Substitutions in a minibinder against an Ignavibacteriota nucleotidyltransferase domain

The binder covered a surface of helices, strands and loops, where aromatic and aliphatic side chains lay among charged ones. This surface belonged to a nucleotidyltransferase domain-containing protein from an Ignavibacteriota bacterium, and the binder was a three-helix design of 64 residues. All structures and binding outcomes here were computed predictions, and none was measured.

Target sequence: MERVAPSDDRTATQSATGKRVPSTREEIAAAIISVAKEIGASKAILFGSFARGTEDRRSDVDVVFVQETEERFVQRPDKALRMLYRLIRGRGIDVLIYTPQEFERMLTSGNFFITRVVREGKTLYES

Starting binder: SESRERVYRLLKNAFKFPSTDEEYRELERKYPEWKRKFAAIRDDEEAAKALLDEIDDYFEAFIQ

This is the structural model for those sequences.
């Protein structure tokens, strides 16, 4: 009563139209470090699924920079996003930038998000 | 449009800025209005810029 299972491979049914090779974790980390230096950030923290090691093919790259800046909060990510999108392939990218004073205030007040970023994040750059 | 993309990013991350429970609750009251405006702007760049400026001004008030 032995039946040989089919040896067919289902890979032929994946007809993805995209041909881009996503950046590796090492390339992502290097890009974040490079951008942190370029924008004068004092800290860069990778967080989210990439920091936890649970990322899949659809996961965004999530990063917090701590940067002294006079820019309004809503405008701060623009330059970093442009630079990161040139360096990181095949991923959505999400950037948040806090000043050192904002970052410290959020930590000392027990802000839920920043507390998780510090607890679960991976600090890639600290000047 | 660039303005529409910026509004999208802000809405996606809005609840990552408040530093106190009171700021969080205030944002909870404002957020549905912004979502409705965002849904209505479609291709209107001027409306997108106006909504972007409204959200920017809201967060600037927190920094004060």
């Amino acid at each position: 009563m032995e039946r040989v299972a089919p040896s067919d491979d289902r890979t032929a049914t994946q007809s993805a139209t995209g041909k881009r090779v996503p950046s590796t974790r090492e390339e992502i980390a290097a890009a974040i470090i490079s951008v942190a230096k370029e924008i004068g950030a004092s800290k860069a923290i990778l967080f989210g699924s990439f920091a936890r090691g649970t990322e899949d093919r659809r996961s965004d790259v999530d990063v917090v920079f701590v940067q002294e800046t006079e820019e309004r909060f809503v405008q701060r990510p623009d330059k970093a996003l442009r630079m990161l999108y040139r360096l990181i392939r095949g991923r959505g990218i999400d950037v948040l930038i806090y000043t050192p004073q904002e970052f410290e205030r959020m930590l000392t007040s027990g802000n839920f998000f920043i507390t998780r970023v510090v607890r679960e994040g991976k600090t890639l750059y600290e000047s | 449009s660039e303005s529409r993309e910026r509004v999208y990013r802000l809405l996606k991350n809005a609840f990552k800025f408040p530093s106190t429970d009171e700021e969080y609750r205030e944002l909870e009251r404002k957020y549905p209005e912004w979502k409705r405006k965002f849904a209505a702007i479609r291709d209107d760049e001027e409306a997108a810029k106006a909504l972007l400026d409204e959200i920017d001004d809201y967060f600037e008030a927190f920094i004060q």

In the starting model, the binder's first helix ran past target Val74, Asp78 and Leu96, the following loop met target Phe73, Asn111 and Phe113, and the third helix faced target Arg72. All substitutions were in the binder. Each design was built on and compared with the reference, the best design up to that point.

Design 1. Under D57R, predicted binding to the target was essentially unaffected. Asp57, on the binder's third helix, had formed a salt bridge with target Arg72, whereas the arginine only grazed it. Since even a charge reversal was tolerated, this bridge probably contributed little. The starting design remained the reference.

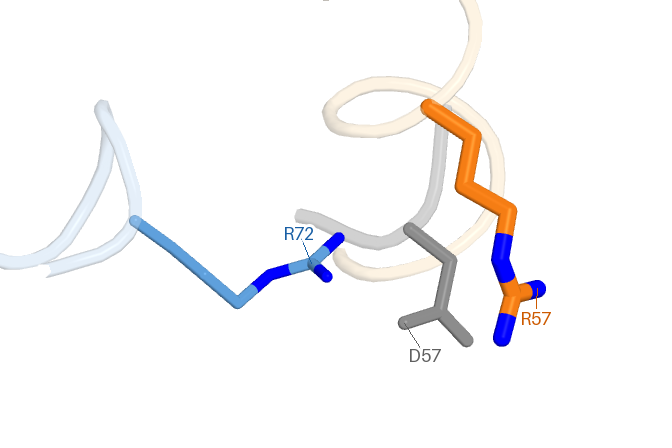
D57R beside target Arg72, with the old side chain gray, the new one orange and target residues blue. Here and below, any dashes link polar atoms that lie close in one sampled model; the text follows the consensus of the predictions, so the two can differ.

Design 2. Against the reference, the N13G variant lost on predicted affinity and was set aside. Asn13, in the first helix, had hydrogen bonded to target Asp94 and rested against target Leu96. The variant could not be placed reliably on the target. Glycine has no side chain for either contact and tends to destabilize helices, so both effects may have mattered.

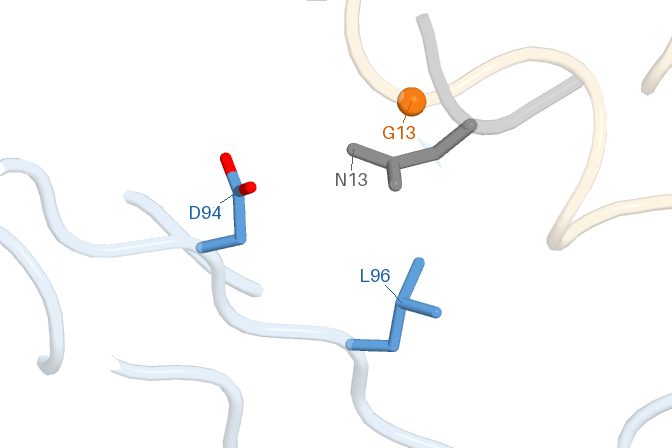
N13G with target Asp94 and Leu96.

Design 3. With D56L in place, modelled binding was weaker than for the reference. Asp56, in the third helix, had lain against target Arg72 and Val74 and formed a salt bridge with the arginine. No dependable bound structure emerged, but leucine may have been a poor neighbor for Arg72 because it offers no polar group. The substitution was dropped.

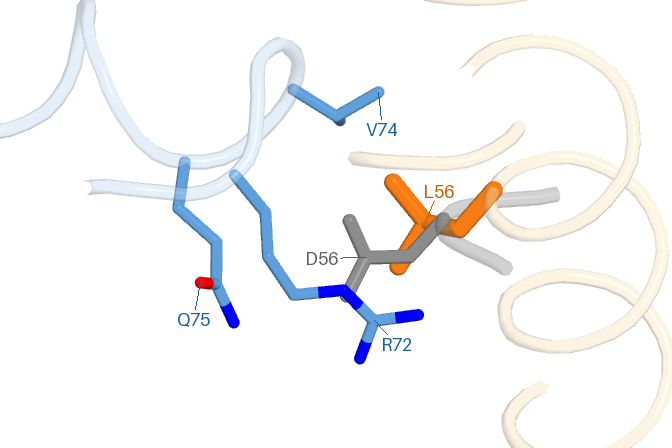
D56L with target Arg72, Val74 and Gln75.

Design 4. For E23K, D56T and D57N together, binding was expected to fall. Binder Glu23, in the second helix, had only brushed target Arg105, while Asp56 and Asp57 had both paired with target Arg72. Removing those negative charges and adding a positive one plausibly suited the target's arginines poorly. However, the binding geometry was uncertain, and no single substitution could be blamed. None was kept.

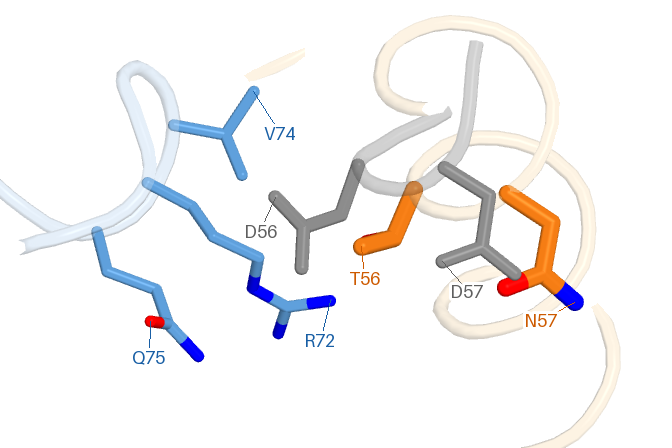
D56T and D57N with target Arg72, Val74 and Gln75.

Design 5. Carrying S19E, the binder was predicted to bind worse than the reference, which stayed unchanged. Ser19, in the loop after the first helix, had sat at the edge of contact with target Arg105, Met106, Ser109 and Asn111. A longer, charged side chain may not have fitted there, although the variant gave no trustworthy complex in which to check this.

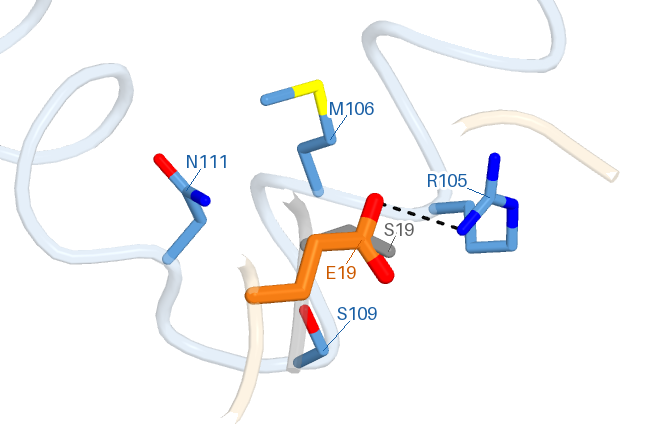
S19E with target Arg105, Met106, Ser109 and Asn111.

Design 6. Under R6Y, predicted binding was far better. Arg6, in the first helix, had formed a salt bridge with target Asp78. Tyrosine hydrogen bonded to that aspartate and also lay against target Val74 and Gln75. Binder Arg9 left target Leu81 to contact Val74 and Pro77, with a hydrogen bond to the Val74 backbone. Binder Asn13 and Lys16 lost their polar links to target Asp94. The gain probably came from a ring that covered nonpolar surface while still offering Asp78 a partner. This design became the reference.

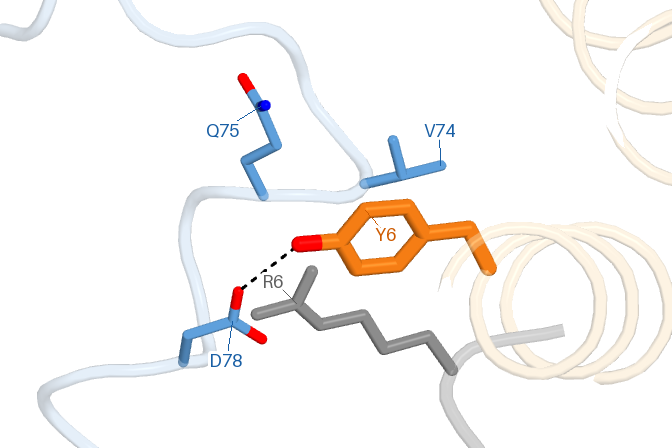
R6Y with target Val74, Gln75 and Asp78.

Design 7. Against the reference, the variant with A47K, D56Q and I63L won on predicted affinity. All three lay in the third helix, where position 47 made no lasting target contact before or after. Gln56 gave up the aspartate's salt bridge to target Arg72 but nestled against Arg72 and Val74. Leu63 kept the isoleucine's contacts with target Phe73, Glu102 and Met106 and also reached Tyr98. A closer fit at 56 or 63 could explain the gain, but the effects were not separated. All three passed into the new reference.

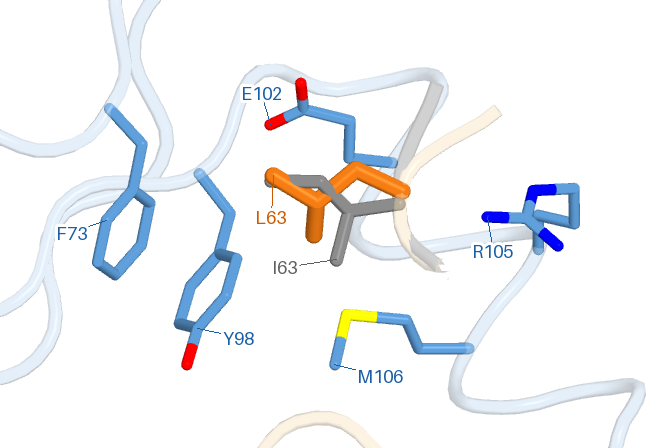
I63L with target Phe73, Tyr98, Glu102, Arg105 and Met106.

Design 8. With F17Y in place, computed binding was far weaker than for the reference. Like the phenylalanine, this loop tyrosine touched target Phe73 and made a backbone hydrogen bond to target Asn111. Binder Lys16 lost contact with target Leu96, while Gln56 gained hydrogen bonds to the target backbone at Phe73 and Val74. These changes did not explain so large a loss, although burying a hydroxyl in nonpolar surroundings may have been costly. Phe17 was retained.

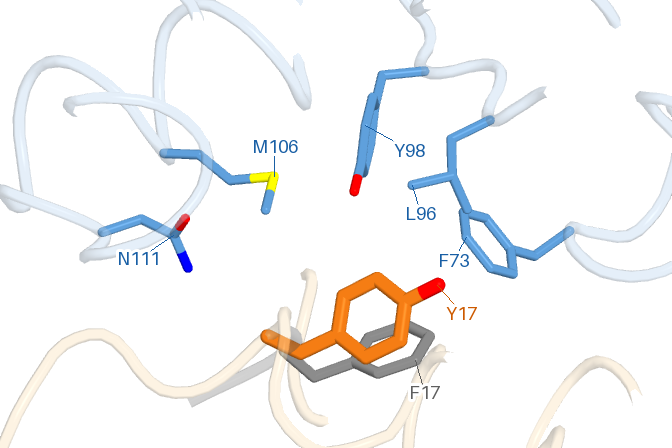
F17Y with target Phe73, Leu96, Tyr98, Met106 and Asn111.

Design 9. For E60I, binding was expected to fall sharply. Binder Glu60, in the third helix, had formed a salt bridge with target Arg72, but isoleucine made no persistent target contact. Binder Gln56 and Asp57 also lost hold of Arg72, and Leu63 parted from target Met106. The glutamate therefore seemed to secure the arginine for its neighbors as well, and it was kept.

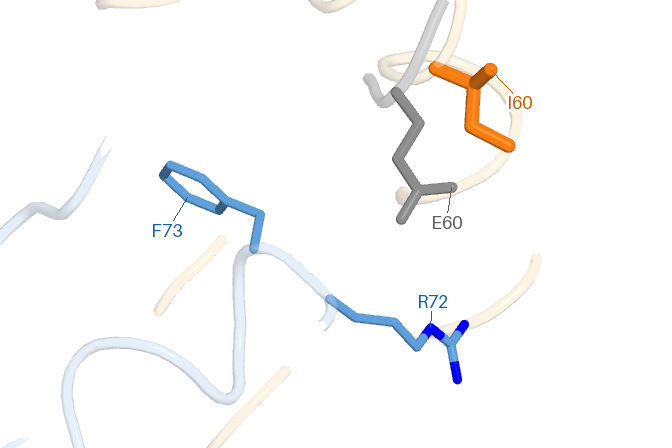
E60I with target Arg72 and Phe73.

Design 10. Carrying Q56H, the binder was predicted to bind worse than the reference. Histidine stayed against target Arg72 and hydrogen bonded to it, but lacked the glutamine's contact with target Val74. Arg72 gained a salt bridge with binder Asp53 while losing those with Asp57 and Glu60, and binder Leu63 left target Met106. The ring apparently drew the arginine away from a more useful arrangement. Gln56 stayed.

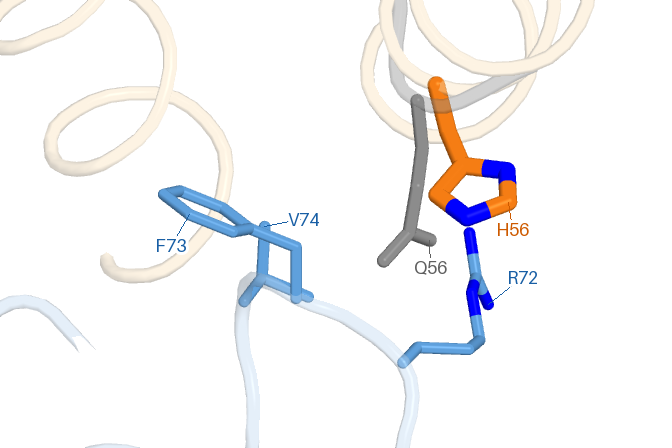
Q56H with target Arg72, Phe73 and Val74.

Design 11. Under E60R, modelled binding was far worse. The salt bridge to target Arg72 vanished, the new arginine found no stable partner, and the binder shifted on the target. Binder Leu10, Asn13 and Asp57 lost their contacts with target Phe73, Leu96 and Arg72, respectively. Charge repulsion may have contributed, but the large loss with neutral isoleucine too suggested that the missing carboxylate was the common cause. The reference stood.

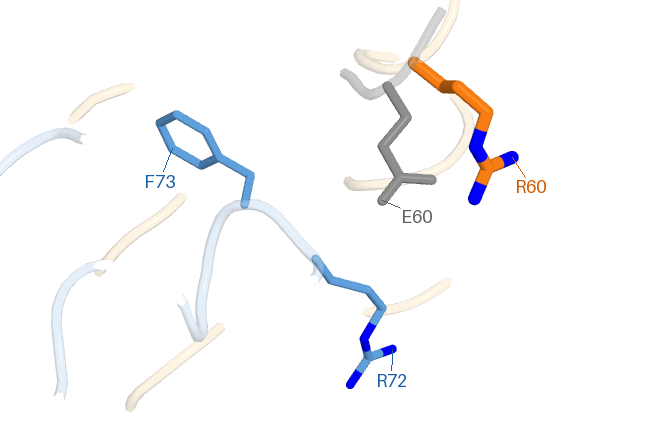
E60R with target Arg72 and Phe73.

Design 12. Against the reference, the variant with Y24F, R42K and Q56L lost heavily on predicted affinity, and its placement was unreliable. Binder Tyr24, in the second helix, and Arg42, in a loop, had made no regular target contact, whereas Gln56 had lain against target Arg72 and Val74. Leucine at 56 was the likeliest cause, given design 3, but the other substitutions could have affected the binder's fold. All were discarded.

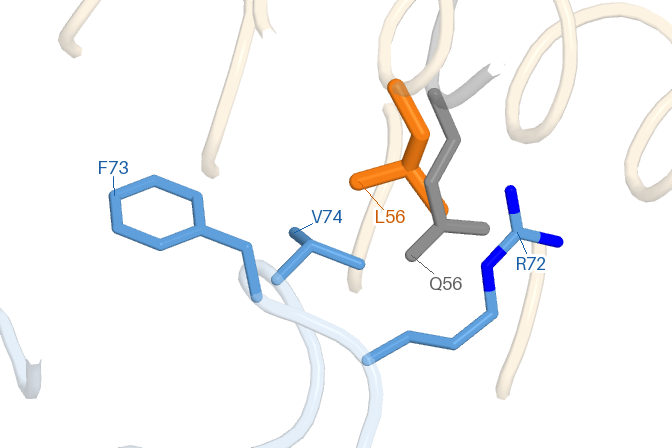
Q56L with target Arg72, Phe73 and Val74.

Design 13. With D21I in place, predicted binding was about the same as for the reference. Asp21, in the second helix, had only skimmed target Phe112, and isoleucine made no sustained contact. A nonpolar side chain apparently gained nothing at this margin, and it was not adopted.

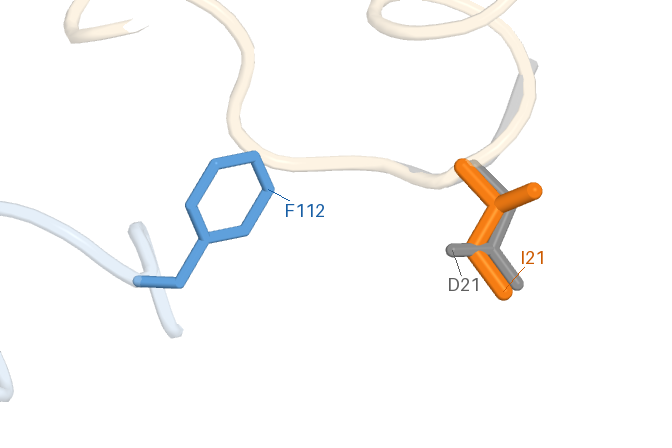
D21I with target Phe112.

Design 14. For F17I, binding was expected to fall. Isoleucine still touched target Phe73 but lost the backbone hydrogen bond to target Asn111. Binder Lys16 lost its contacts with target Leu96 and Asn111, and Leu10 left Phe73. New backbone hydrogen bonds from binder Lys16 to target Tyr98 and from Gln56 to target Arg72 evidently did not compensate. Together with design 8, this suggested that the site favored both the shape and the nonpolar character of phenylalanine, which was again retained.

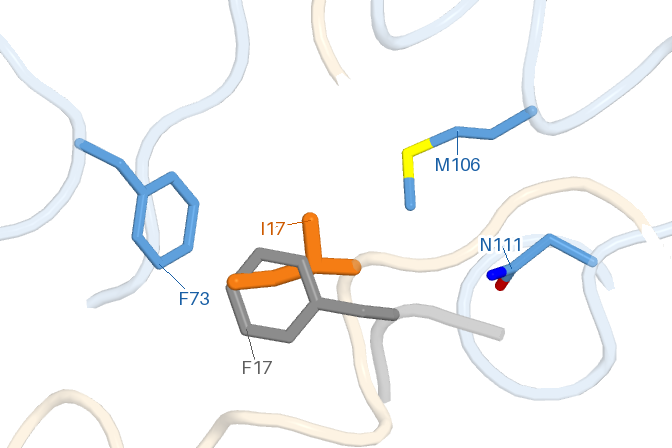
F17I with target Phe73, Met106 and Asn111.

Design 15. Carrying Y24E, the binder was predicted to bind much like the reference. Tyr24 had stayed clear of the target, and glutamate came only into fleeting contact with target Phe112. Binder Leu63 lost contact with target Met106, suggesting that this contact alone was not decisive. The reference was unchanged.

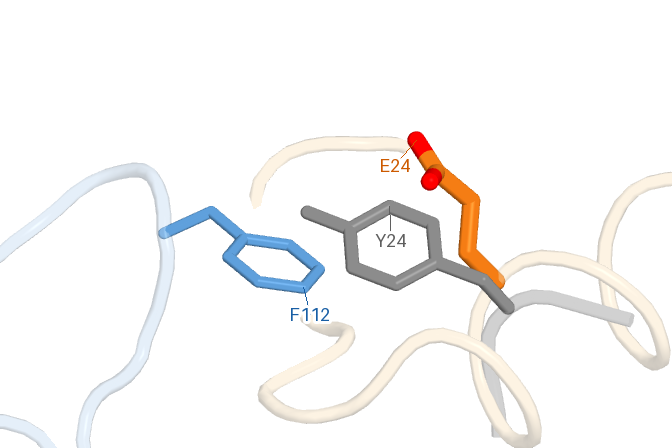
Y24E with target Phe112.

Design 16. Under D21Q, computed binding was about the same. Glutamine lost the aspartate's faint contact with target Phe112 and formed nothing lasting in its place. With acidic, nonpolar and neutral polar residues all comparable, position 21 seemed peripheral. Asp21 remained.

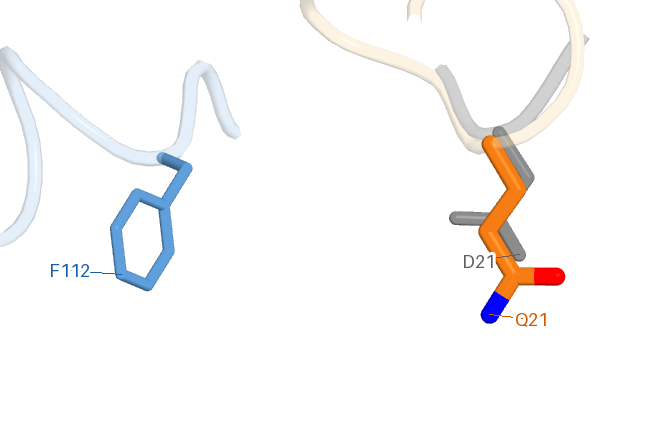
D21Q with target Phe112.

Design 17. Against the reference, the E2K variant won on predicted affinity. Glu2, at the start of the first helix, had made no consistent target contact, but lysine formed a salt bridge with target Asp78. Farther away, binder Glu60 settled against target Arg72 and hydrogen bonded to the backbone of target Phe73. Binder Glu5 came close to the like-charged Asp78, a cost that the gains apparently outweighed. This design became the reference.

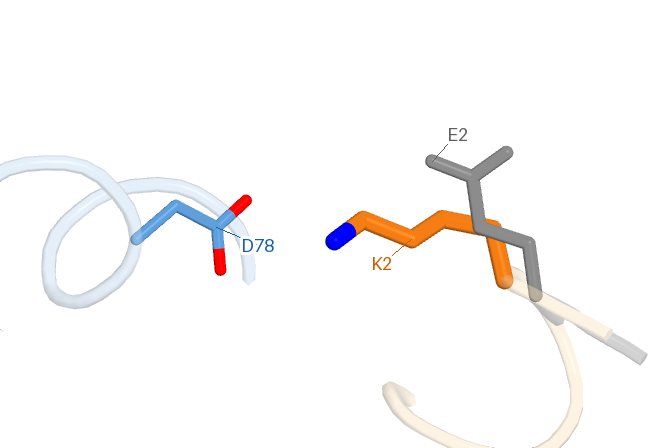
E2K with target Asp78.

Design 18. With K12H, K16W and L63S in place, modelled binding was far weaker than for the reference. In the first helix, His12 only grazed target Asp94, with which lysine had formed a salt bridge. In the loop, Trp16 kept contact with target Leu96 and Phe113 and reached target Phe47, but lost the backbone hydrogen bond to Asn111. Ser63 abandoned the leucine's contacts with target Phe73, Tyr98, Glu102 and Met106, merely brushing Arg105. Binder Glu60 also lost contact with Phe73 and fitted less closely against Arg72, although Gln56 gained contact with target Val74. Any of the substitutions could have contributed to the loss, and none was kept.

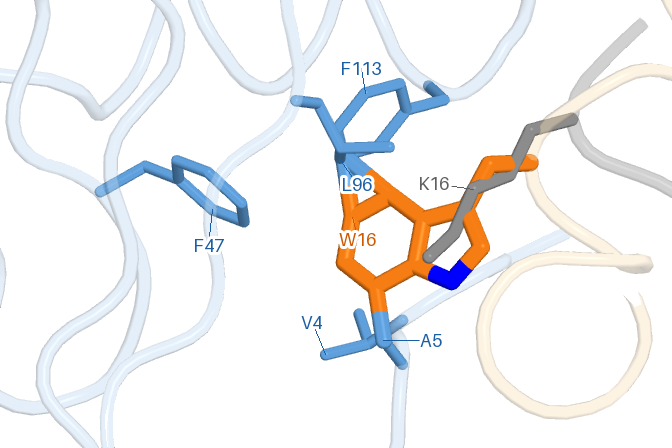
K16W with target Val4, Ala5, Phe47, Leu96 and Phe113.

The best design overall was design 17, carrying E2K, R6Y, A47K, D56Q and I63L. It was predicted to bind far better than the starting design, and its interface was modelled with confidence.

Final binder: SKSREYVYRLLKNAFKFPSTDEEYRELERKYPEWKRKFAAIRDDEEKAKALLDEIQDYFEAFLQ

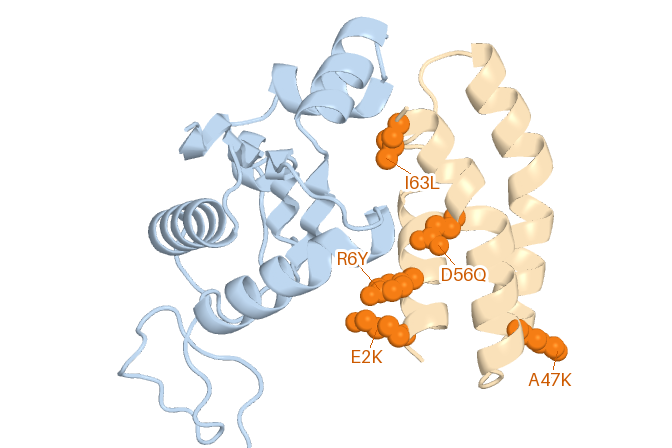
The final complex, with the target pale blue, the binder pale orange and side chains that differ from the start shown as orange spheres.

On this target, the predictions favored tyrosine at binder position 6, covering target Val74 and Gln75 while bonding to Asp78, and lysine at 2 to pair with the same aspartate. They favored phenylalanine at 17 against target Phe73 and glutamate at 60 against target Arg72. Gln56 and Leu63 fitted the Arg72 and Phe73 region, although their benefit appeared only in a combined design. Asn13 against target Leu96 and the small Ser19 beside target Asn111 were worth keeping, while positions 21, 24 and 57 tolerated the single substitutions tried. The choices to avoid, on these predictions, were glycine at 13, tyrosine or isoleucine at 17, glutamate at 19, leucine or histidine at 56, and loss of the acidic side chain at 60.